# Editing a minibinder against a Pseudomonas aeruginosa AMP-binding protein

A tyrosine on a short target strand is the landmark of this site, offering a binder both an aromatic ring and a backbone to pair with. Beside it lies a leucine-rich helix. The target is an AMP-binding protein from Pseudomonas aeruginosa, possibly just one domain of it, and the binder has 71 residues.

Target sequence: AAGVHGEIELSYRELNRRANVLAHRLRAEGVGPDVPVGIAMQRSPELVVALLAALKAGGAYVPMDPSYPAERLAFLAEDSGIGLLLTQTFLQDELPFNAQLTNLCLDDPSLF

Starting binder: QSKKSKESTFIEYRKEGGKLRPYRVVLTLEEEGNKLTLTAYEEEDPSKPFFEITLIKKPDDKLRITFNDIN

Predicted starting complex, target first:
């Protein structure tokens, strides 16, 4: 089956604005082709913002599905060498590596 | 109407033979009219996308977002 049920009220203009803000932040943090950013998010408008921001910044990213076992998530973070994680506030306490990475929670409106 | 596209490469880890292996994946964004499509495919096999996100701009400027898994 296709699609996530639950249409979103966010306009494309606002989604794009948020992606631009995040893209500038990613570049300021050093994200680029050789310095990936981690993305650990549930399917949501925030995930779209993260993906668009990575595209706009010209950076690589490492998808880290929150449903993966903690050991797998820890391996992904270590092997990929990320220092920055894009995630969601409600996931921070569930992820095994939040204390060692700089986290940006895209569901926090103050980030934009 | 012309398509507008951007690409980025990311690293996907997959379990093959009991072992996690990194693969290079391309994420593309294509815009056509009121539809934007984010598509991910392996760099070595562009004919087989494995996920797609579709954004439809509705008349009221809101978005409909659909997440599709492609096996």
């Amino acid at each position: 089956a296709a699609g996530v049920h639950g249409e979103i009220e966010l306009s494309y203009r606002e989604l794009n604005r948020r992606a631009n803000v995040l893209a500038h932040r990613l570049r300021a943090e050093g994200v680029g082709p050789d310095v990936p950013v981690g993305i650990a998010m549930q399917r949501s408008p925030e995930l779209v913002v993260a993906l668009l921001a990575a595209l706009k910044a010209g950076g690589a990213y490492v998808p880290m599905d929150p449903s993966y076992p903690a050991e797998r998530l820890a391996f992904l973070a270590e092997d990929s060498g990320i220092g920055l994680l894009l995630t969601q506030t409600f996931l921070q306490d569930e992820l095994p590596f939040n204390a060692q990475l700089t986290n940006l929670c895209l569901d926090d409106p103050s980030l934009f | 109407q012309s398509k507008k596209s951007k690409e980025s490469t990311f690293i996907e880890y997959r379990k093959e033979g009991g072992k996690l292996r990194p693969y290079r994946v391309v994420l593309t964004l294509e815009e056509e009219g009121n539809k934007l499509t984010l598509t991910a495919y392996e760099e070595e096999d562009p004919s087989k996308p494995f996920f797609e996100i579709t954004l439809i701009k509705k008349p009221d400027d809101k978005l409909r977002i659909t997440f599709n898994d492609i096996n």

Nothing here is measured: the structures are predictions, and every binding outcome is inferred from them.

At the start, the binder's first strand pairs with that tyrosine, target Y61, and its fifth strand pairs with target L10. Binder leucines between them cover target V48, L51, L52 and L55. Each variant is built on and compared with the reference, meaning the best design so far.

## 1. N71Q

N71Q leaves predicted affinity about the same. Neither amide makes a lasting target contact from the binder's C-terminus, so the extra methylene probably has nothing to act on. The starting design remains the reference.

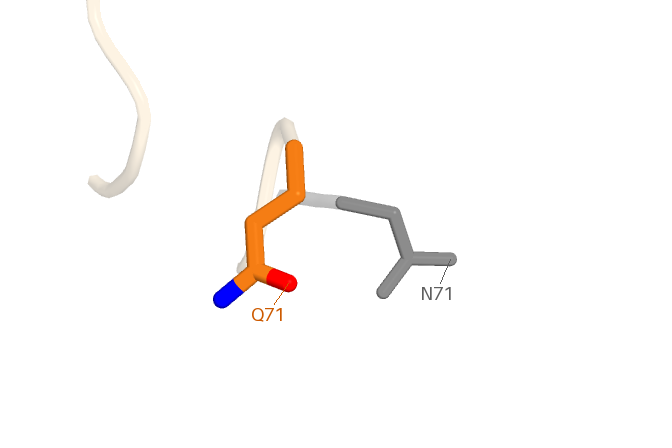
N71Q, with no target residue near enough to draw; close-ups show old side chains in gray, new ones in orange and target residues in blue. These views use one predicted model apiece and draw its polar contacts as dashes; the text goes by what most predictions agree on, which may be fewer bonds.

## 2. F67V

With F67V, predicted affinity is much lower, and the edit is dropped. The phenylalanine on binder strand 5 rests against target R43, S44 and V48, while the valine variant cannot be placed reliably. A short, branched side chain may be unable to reach across this patch.

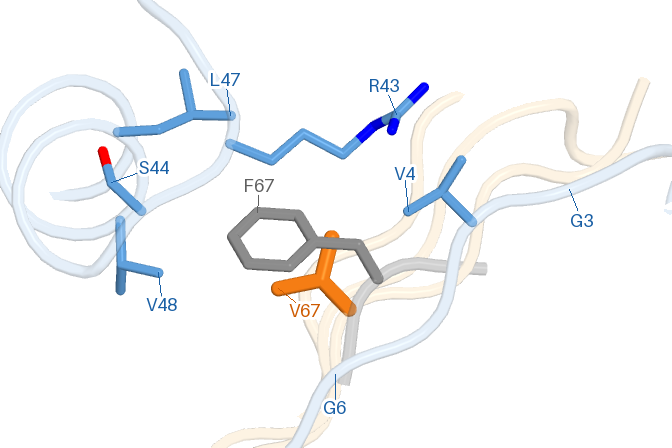
F67V among target G3, V4, G6, R43, S44, L47 and V48.

## 3. E12A

Predicted affinity is lower for E12A, so the glutamate stays. It lies against target P63, whereas the alanine only grazes target L55 in a shifted pose. Binder Y13 takes over backbone pairing with target Y61 from I11, and binder S8 loses its hydrogen bond to target G59. This suggests that strand 1 has slipped out of its original register.

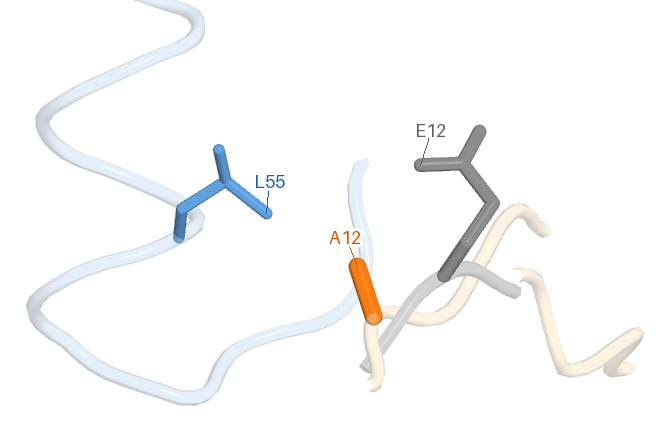
E12A near target L55, with the old binder laid onto the new pose.

## 4. F51M

F51M makes no real difference to predicted affinity and is not kept. On binder strand 4, a ring that skims target Y61 becomes a flexible chain touching target L51. Some packing appears elsewhere, but binder S8 loses its bond to target G59, and the changes may cancel.

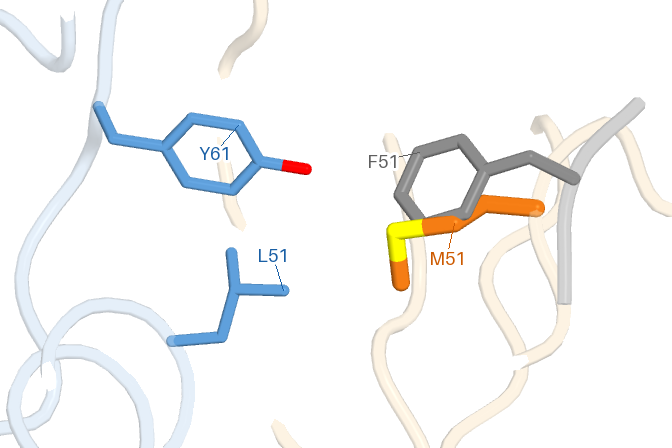
F51M beside target L51 and Y61.

## 5. E7F/L38Y/L63Y

E7F/L38Y/L63Y gives much lower predicted affinity and is discarded. In the reference, binder E7 brushes target L55, L38 meets target L52, and L63 sits against target S11, Y12 and L15. The variant has no trustworthy pose. Tyrosines could crowd spaces that fit leucine, but no single edit can be blamed.

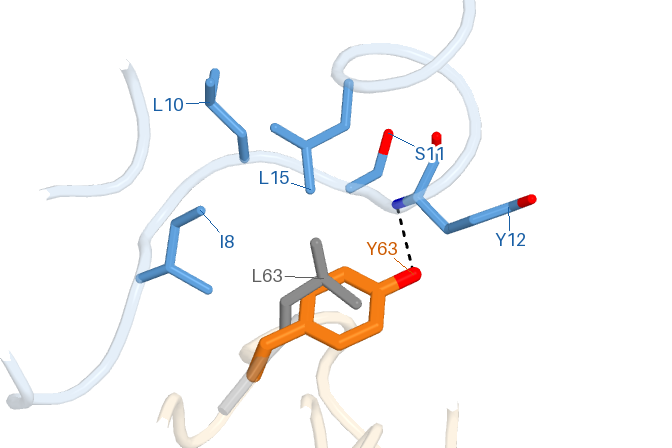
L63Y with target I8, L10, S11, Y12 and L15.

## 6. T9K/L55M/N68T

Predicted affinity holds about level with T9K/L55M/N68T, so the reference stands. Binder positions 9 and 68 remain marginal contacts, and methionine at binder 55 covers target V48 as leucine does, plausibly because the two are similar in size and greasiness. Strand 5 gives up some packing with target S11 and P45 at no evident net cost.

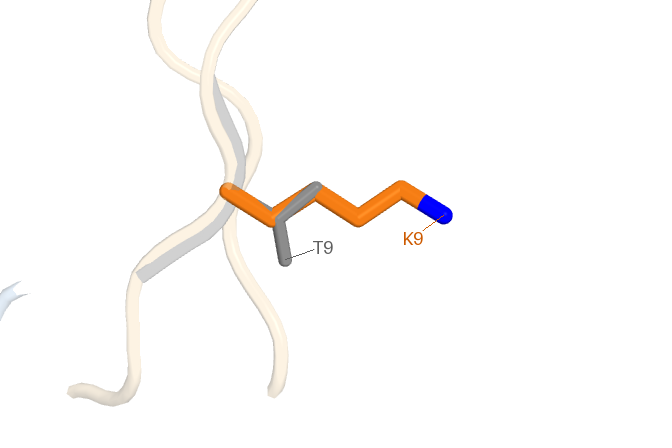
T9K, with no target residue close enough to show.

## 7. K62I

For K62I, predicted affinity is essentially unchanged, and the edit is set aside. Isoleucine on binder strand 5 still touches target E9 but loses the hydrogen bond to its backbone. Binder K58 picks up a salt bridge to E9 and binder D61 bonds to target S11, which may offset that loss and some reduced packing elsewhere.

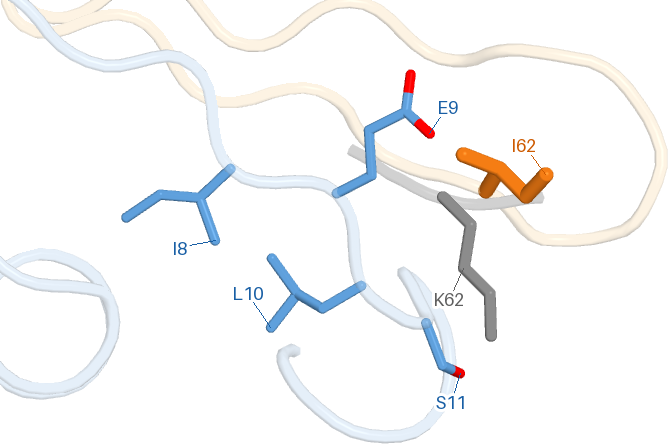
K62I alongside target I8, E9, L10 and S11.

## 8. K6E/L38M/L63I

Predicted affinity is far lower with K6E/L38M/L63I, and none of these edits is kept. Binder K6 only skirts target L55 and K56, while L38 and L63 make firmer contacts near target L52 and L15. No dependable complex emerges for the variant. Isoleucine branches closer to the backbone than leucine and might fit poorly at 63, though the other edits could be responsible.

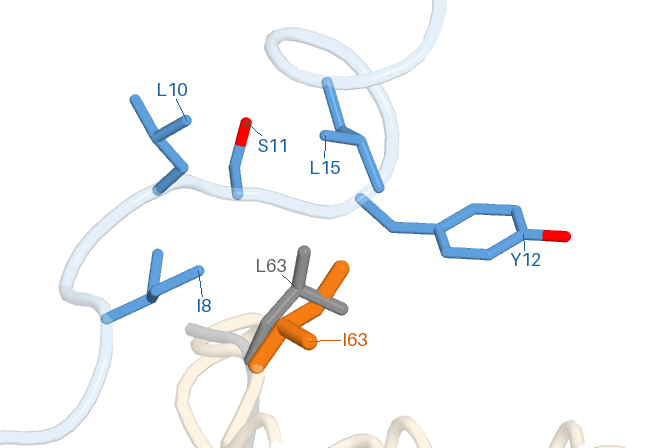
L63I next to target I8, L10, S11, Y12 and L15.

## 9. T9W

T9W yields about the same predicted affinity and is not carried forward. The threonine on binder strand 1 has only glancing contacts. Tryptophan leans on target A60, and its backbone bonds to target Y61. The added contacts bring no clear benefit, and the structure does not show why.

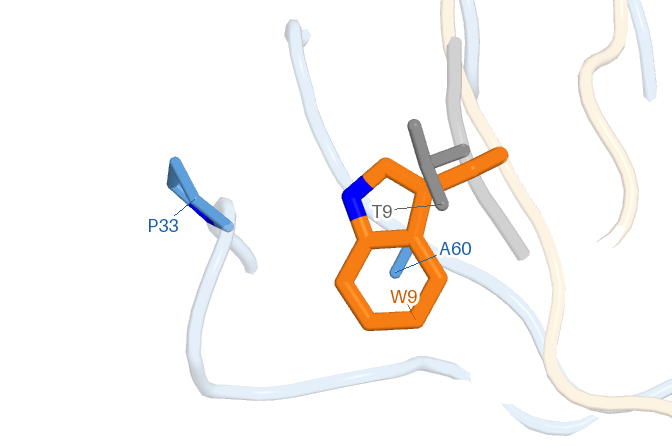
T9W near target P33 and A60.

## 10. L20N

Predicted affinity hardly moves with L20N, so leucine stays. On binder strand 2, it lies against target R72 and F75. Asparagine keeps the F75 contact and hydrogen-bonds to R72, suggesting that this partly polar spot accepts either chemistry.

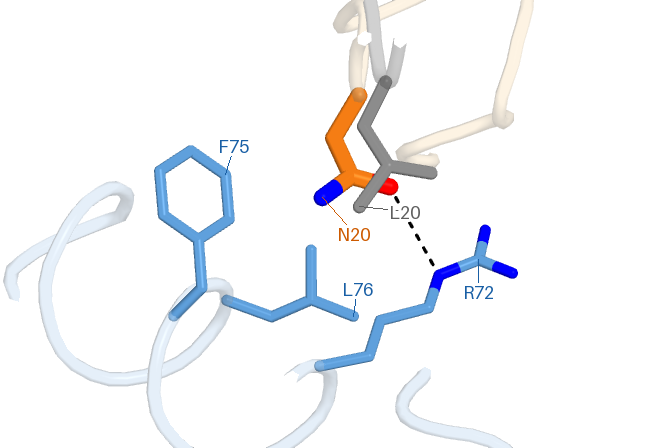
L20N facing target R72, F75 and L76.

## 11. L29V/L63I/I65E

The predicted affinity of L29V/L63I/I65E is much lower, and the reference stays. Binder L29 normally meets target L52, L63 reaches target L15, and I65 nestles among target I8, P45 and V48. The variant's placement is too uncertain to read. Burying a carboxylate at 65 would be costly, but L63I also appears in variant 8, and neither edit is tested alone.

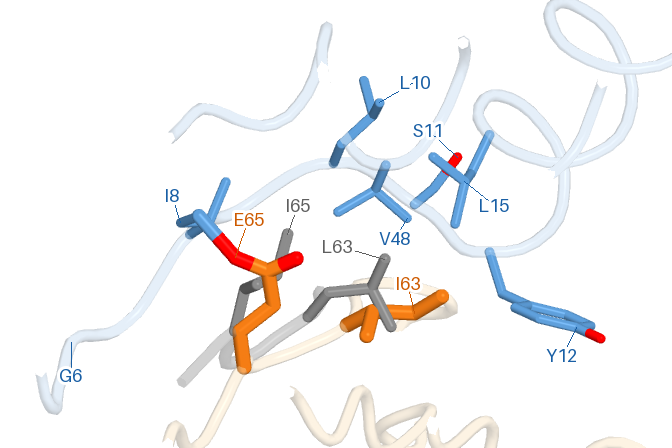
L63I and I65E amid target G6, I8, L10, S11, Y12, L15 and V48.

## 12. E12D/T28I/K57I

E12D/T28I/K57I has higher predicted affinity and becomes the reference. The shorter aspartate keeps binder strand 1 against target P63, and position 28 stays clear of the target. Isoleucine at 57 replaces lysine against target Y12, a reasonable match for an aromatic face. Binder D61 gains a hydrogen bond to the backbone of target R13, and F67 reaches target H5. The credit cannot be divided among the edits.

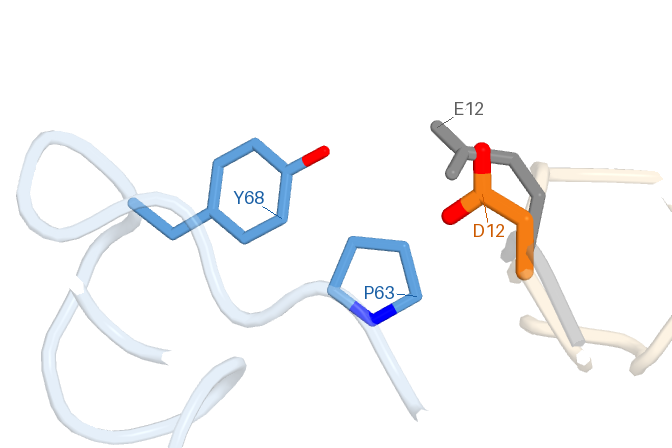
E12D beside target P63 and Y68.

## 13. F10V

F10V gives much higher predicted affinity and is added to the reference. The phenylalanine touches target A60, Y61 and P63, and valine retains Y61 and P63. Neighbouring binder T9 now meets A60 and pairs with the Y61 backbone, binder L29 reaches target L55, and F67 lets go of target H5.

Valine favors strand geometry, and its smaller size may let the strands settle together. T9W produces the same backbone pairing without a gain, so that bond is probably not the whole explanation.

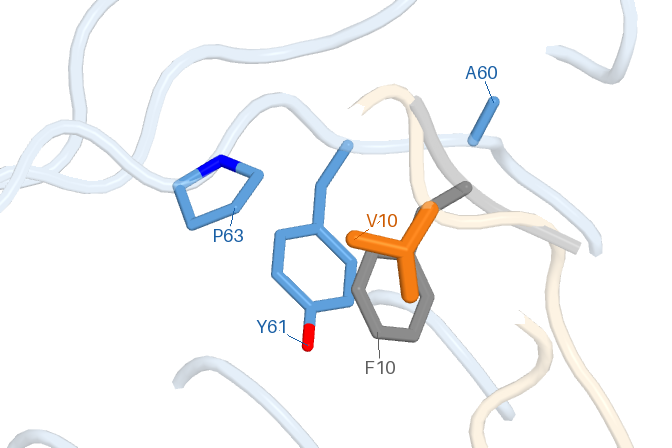
F10V against target A60, Y61 and P63.

## 14. K6S

With K6S, predicted affinity stays about where it is, and the edit is left out. Lysine and serine both merely graze target L55 from binder strand 1, so the length and charge of the lysine seem to contribute little.

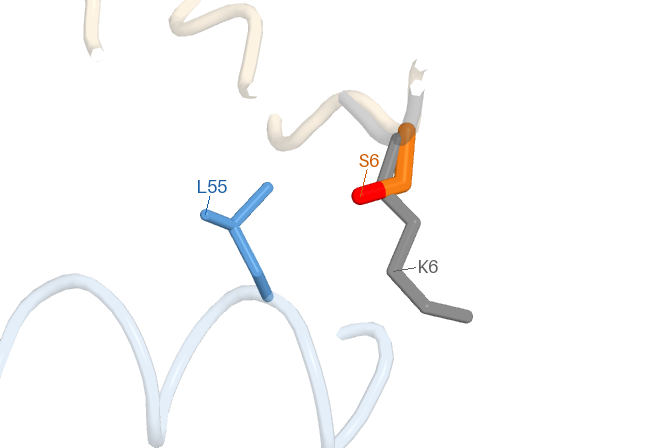
K6S near target L55.

## 15. K6M/I11L/L29E

Predicted affinity is far lower for K6M/I11L/L29E, which is discarded. Binder M6 gains contact with target L55 and K56, and L11 reaches target P36 and V62 while still pairing with Y61. Binder E29, however, loses the leucine's hold on target L52 and L55, and binder Y13 loses its bond to target S80. A charge facing those leucines is a plausible culprit, although it is not isolated.

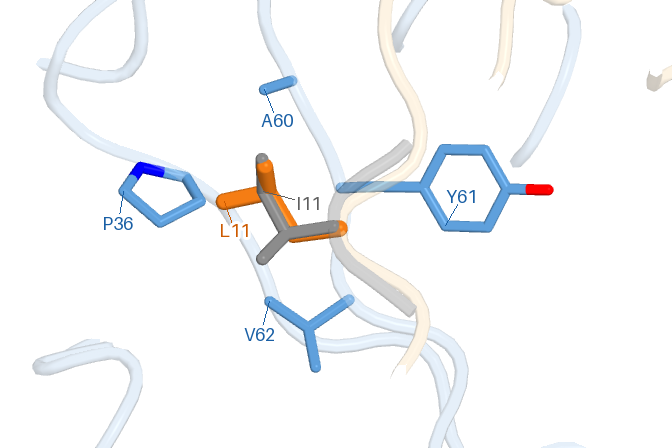
I11L with target P36, A60, Y61 and V62.

## 16. L55F/D61E/D69E

L55F/D61E/D69E comes out much lower in predicted affinity, so the reference is retained. Binder F55 still covers target V48, and E69 keeps the salt bridge to target R43. Binder E61 still pairs with target Y12, but exchanges the S11 contact and the R13 backbone bond for a salt bridge to R13. Binder F67 also leaves target S44. All the new side chains are larger and may disturb the fit, but the contacts do not explain so large a fall.

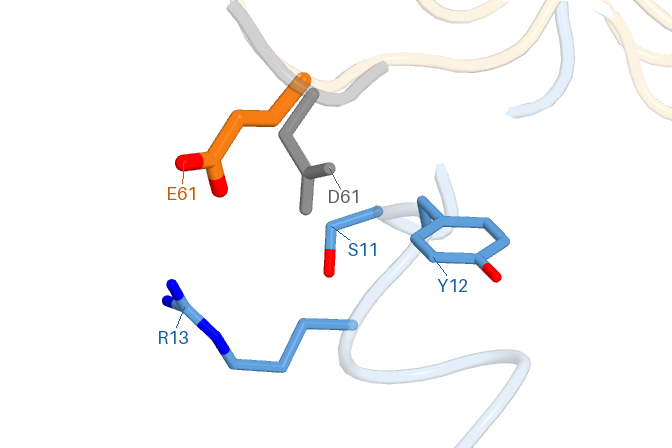
D61E beside target S11, Y12 and R13.

## 17. D45N

No appreciable change in predicted affinity follows D45N, and it is not adopted. This binder loop position makes no persistent target contact with either residue, so its charge appears unimportant.

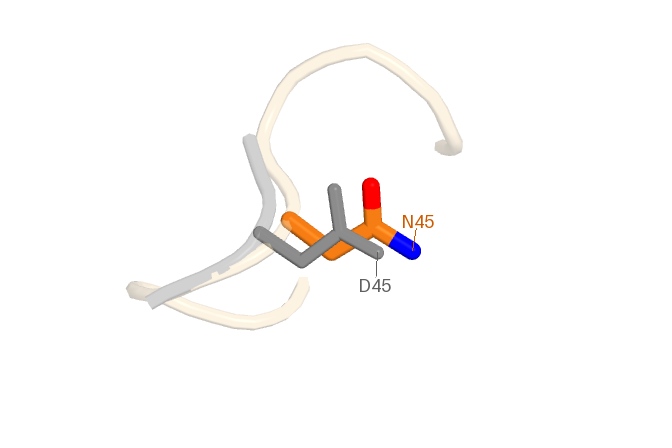
D45N, with no target residue within drawing range.

## 18. P22E

Predicted affinity is lower with P22E, and proline stays. From binder strand 2, the proline just brushes target D79, while glutamate brings a negative charge close to that carboxylate. Repulsion probably outweighs the new contacts that binder I11 and Y13 make with target V62.

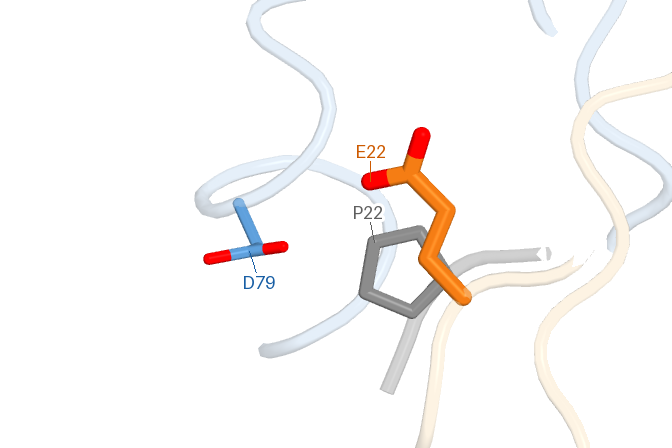
P22E next to target D79.

## 19. V10M/K58Y/F67Q

V10M/K58Y/F67Q is about even with the reference in predicted affinity and does not replace it. Binder M10 still touches target Y61 and P63, Y58 gives up the salt bridge to target E7, and Q67 keeps R43 but not S44 or V48. Binder I11 gains contacts with target A60 and V62.

Compared with F67V, this suggests that position 67 can manage without a ring, perhaps because glutamine reaches further than valine. The different background and accompanying edits leave that uncertain.

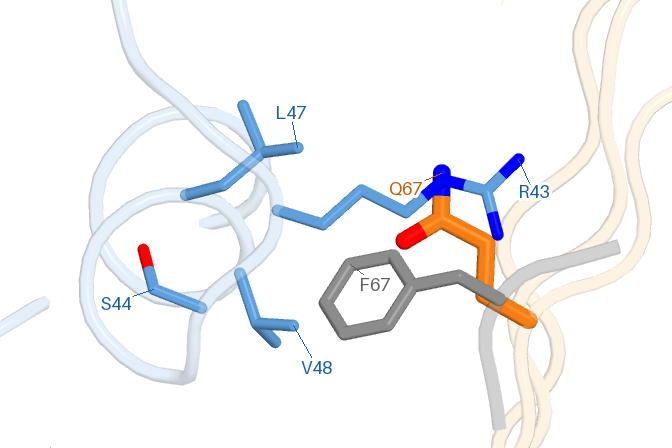
F67Q among target R43, S44, L47 and V48.

## What this target wants from a binder

The best design carries F10V/E12D/T28I/K57I. Its predicted affinity is much higher than that of the start, and its interface is modelled with confidence.

Final binder: QSKKSKESTVIDYRKEGGKLRPYRVVLILEEEGNKLTLTAYEEEDPSKPFFEITLIIKPDDKLRITFNDIN

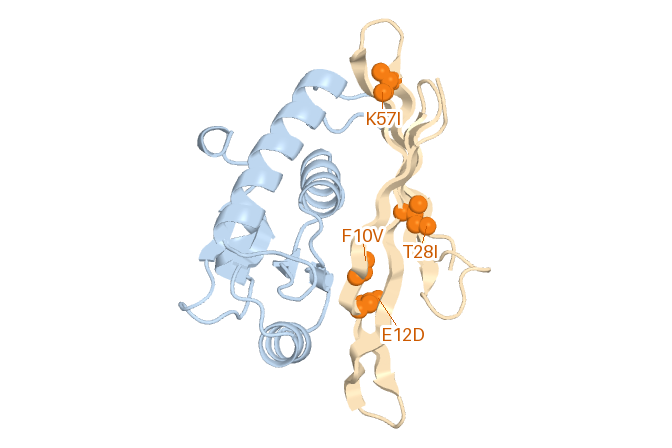
The final complex, with the target in pale blue, the binder in pale orange and side chains that differ from the start as orange spheres.

The predictions favor backbone pairing along both edges of the binder: T9 and I11 with target Y61, and D61 and L63 with target Y12 and I8. The clearest side-chain preference is valine over phenylalanine at binder 10, against target Y61 and P63, with methionine tolerated in one combination. At binder 12, glutamate or aspartate holds the P63 contact, while alanine comes with a shifted pose. Binder Y13, never edited, ties this edge to target R72, F75, L76, D79 and S80.

Between the edges, the favored design uses aliphatic side chains. Binder L27, L29, L38 and L55 cover the target helix bearing V48, L51, L52 and L55, while L63 and I65 fill in around target I8, L15 and P45. Binder I57 sits against target Y12. Every variant altering binder 29, 38, 63 or 65 has much lower predicted affinity, though always with several edits at once. Near target R43, the predictions favor a side chain with reach at binder 67, and the design keeps a salt bridge from D69.

The changes to avoid most clearly are valine at binder 67, alanine at 12 and an acid at 22, beside target D79. Charges on the hydrophobic face are also suspect. Single edits at binder 6, 9, 20, 45, 51, 62 and 71 leave predicted affinity about level, even when they add contacts.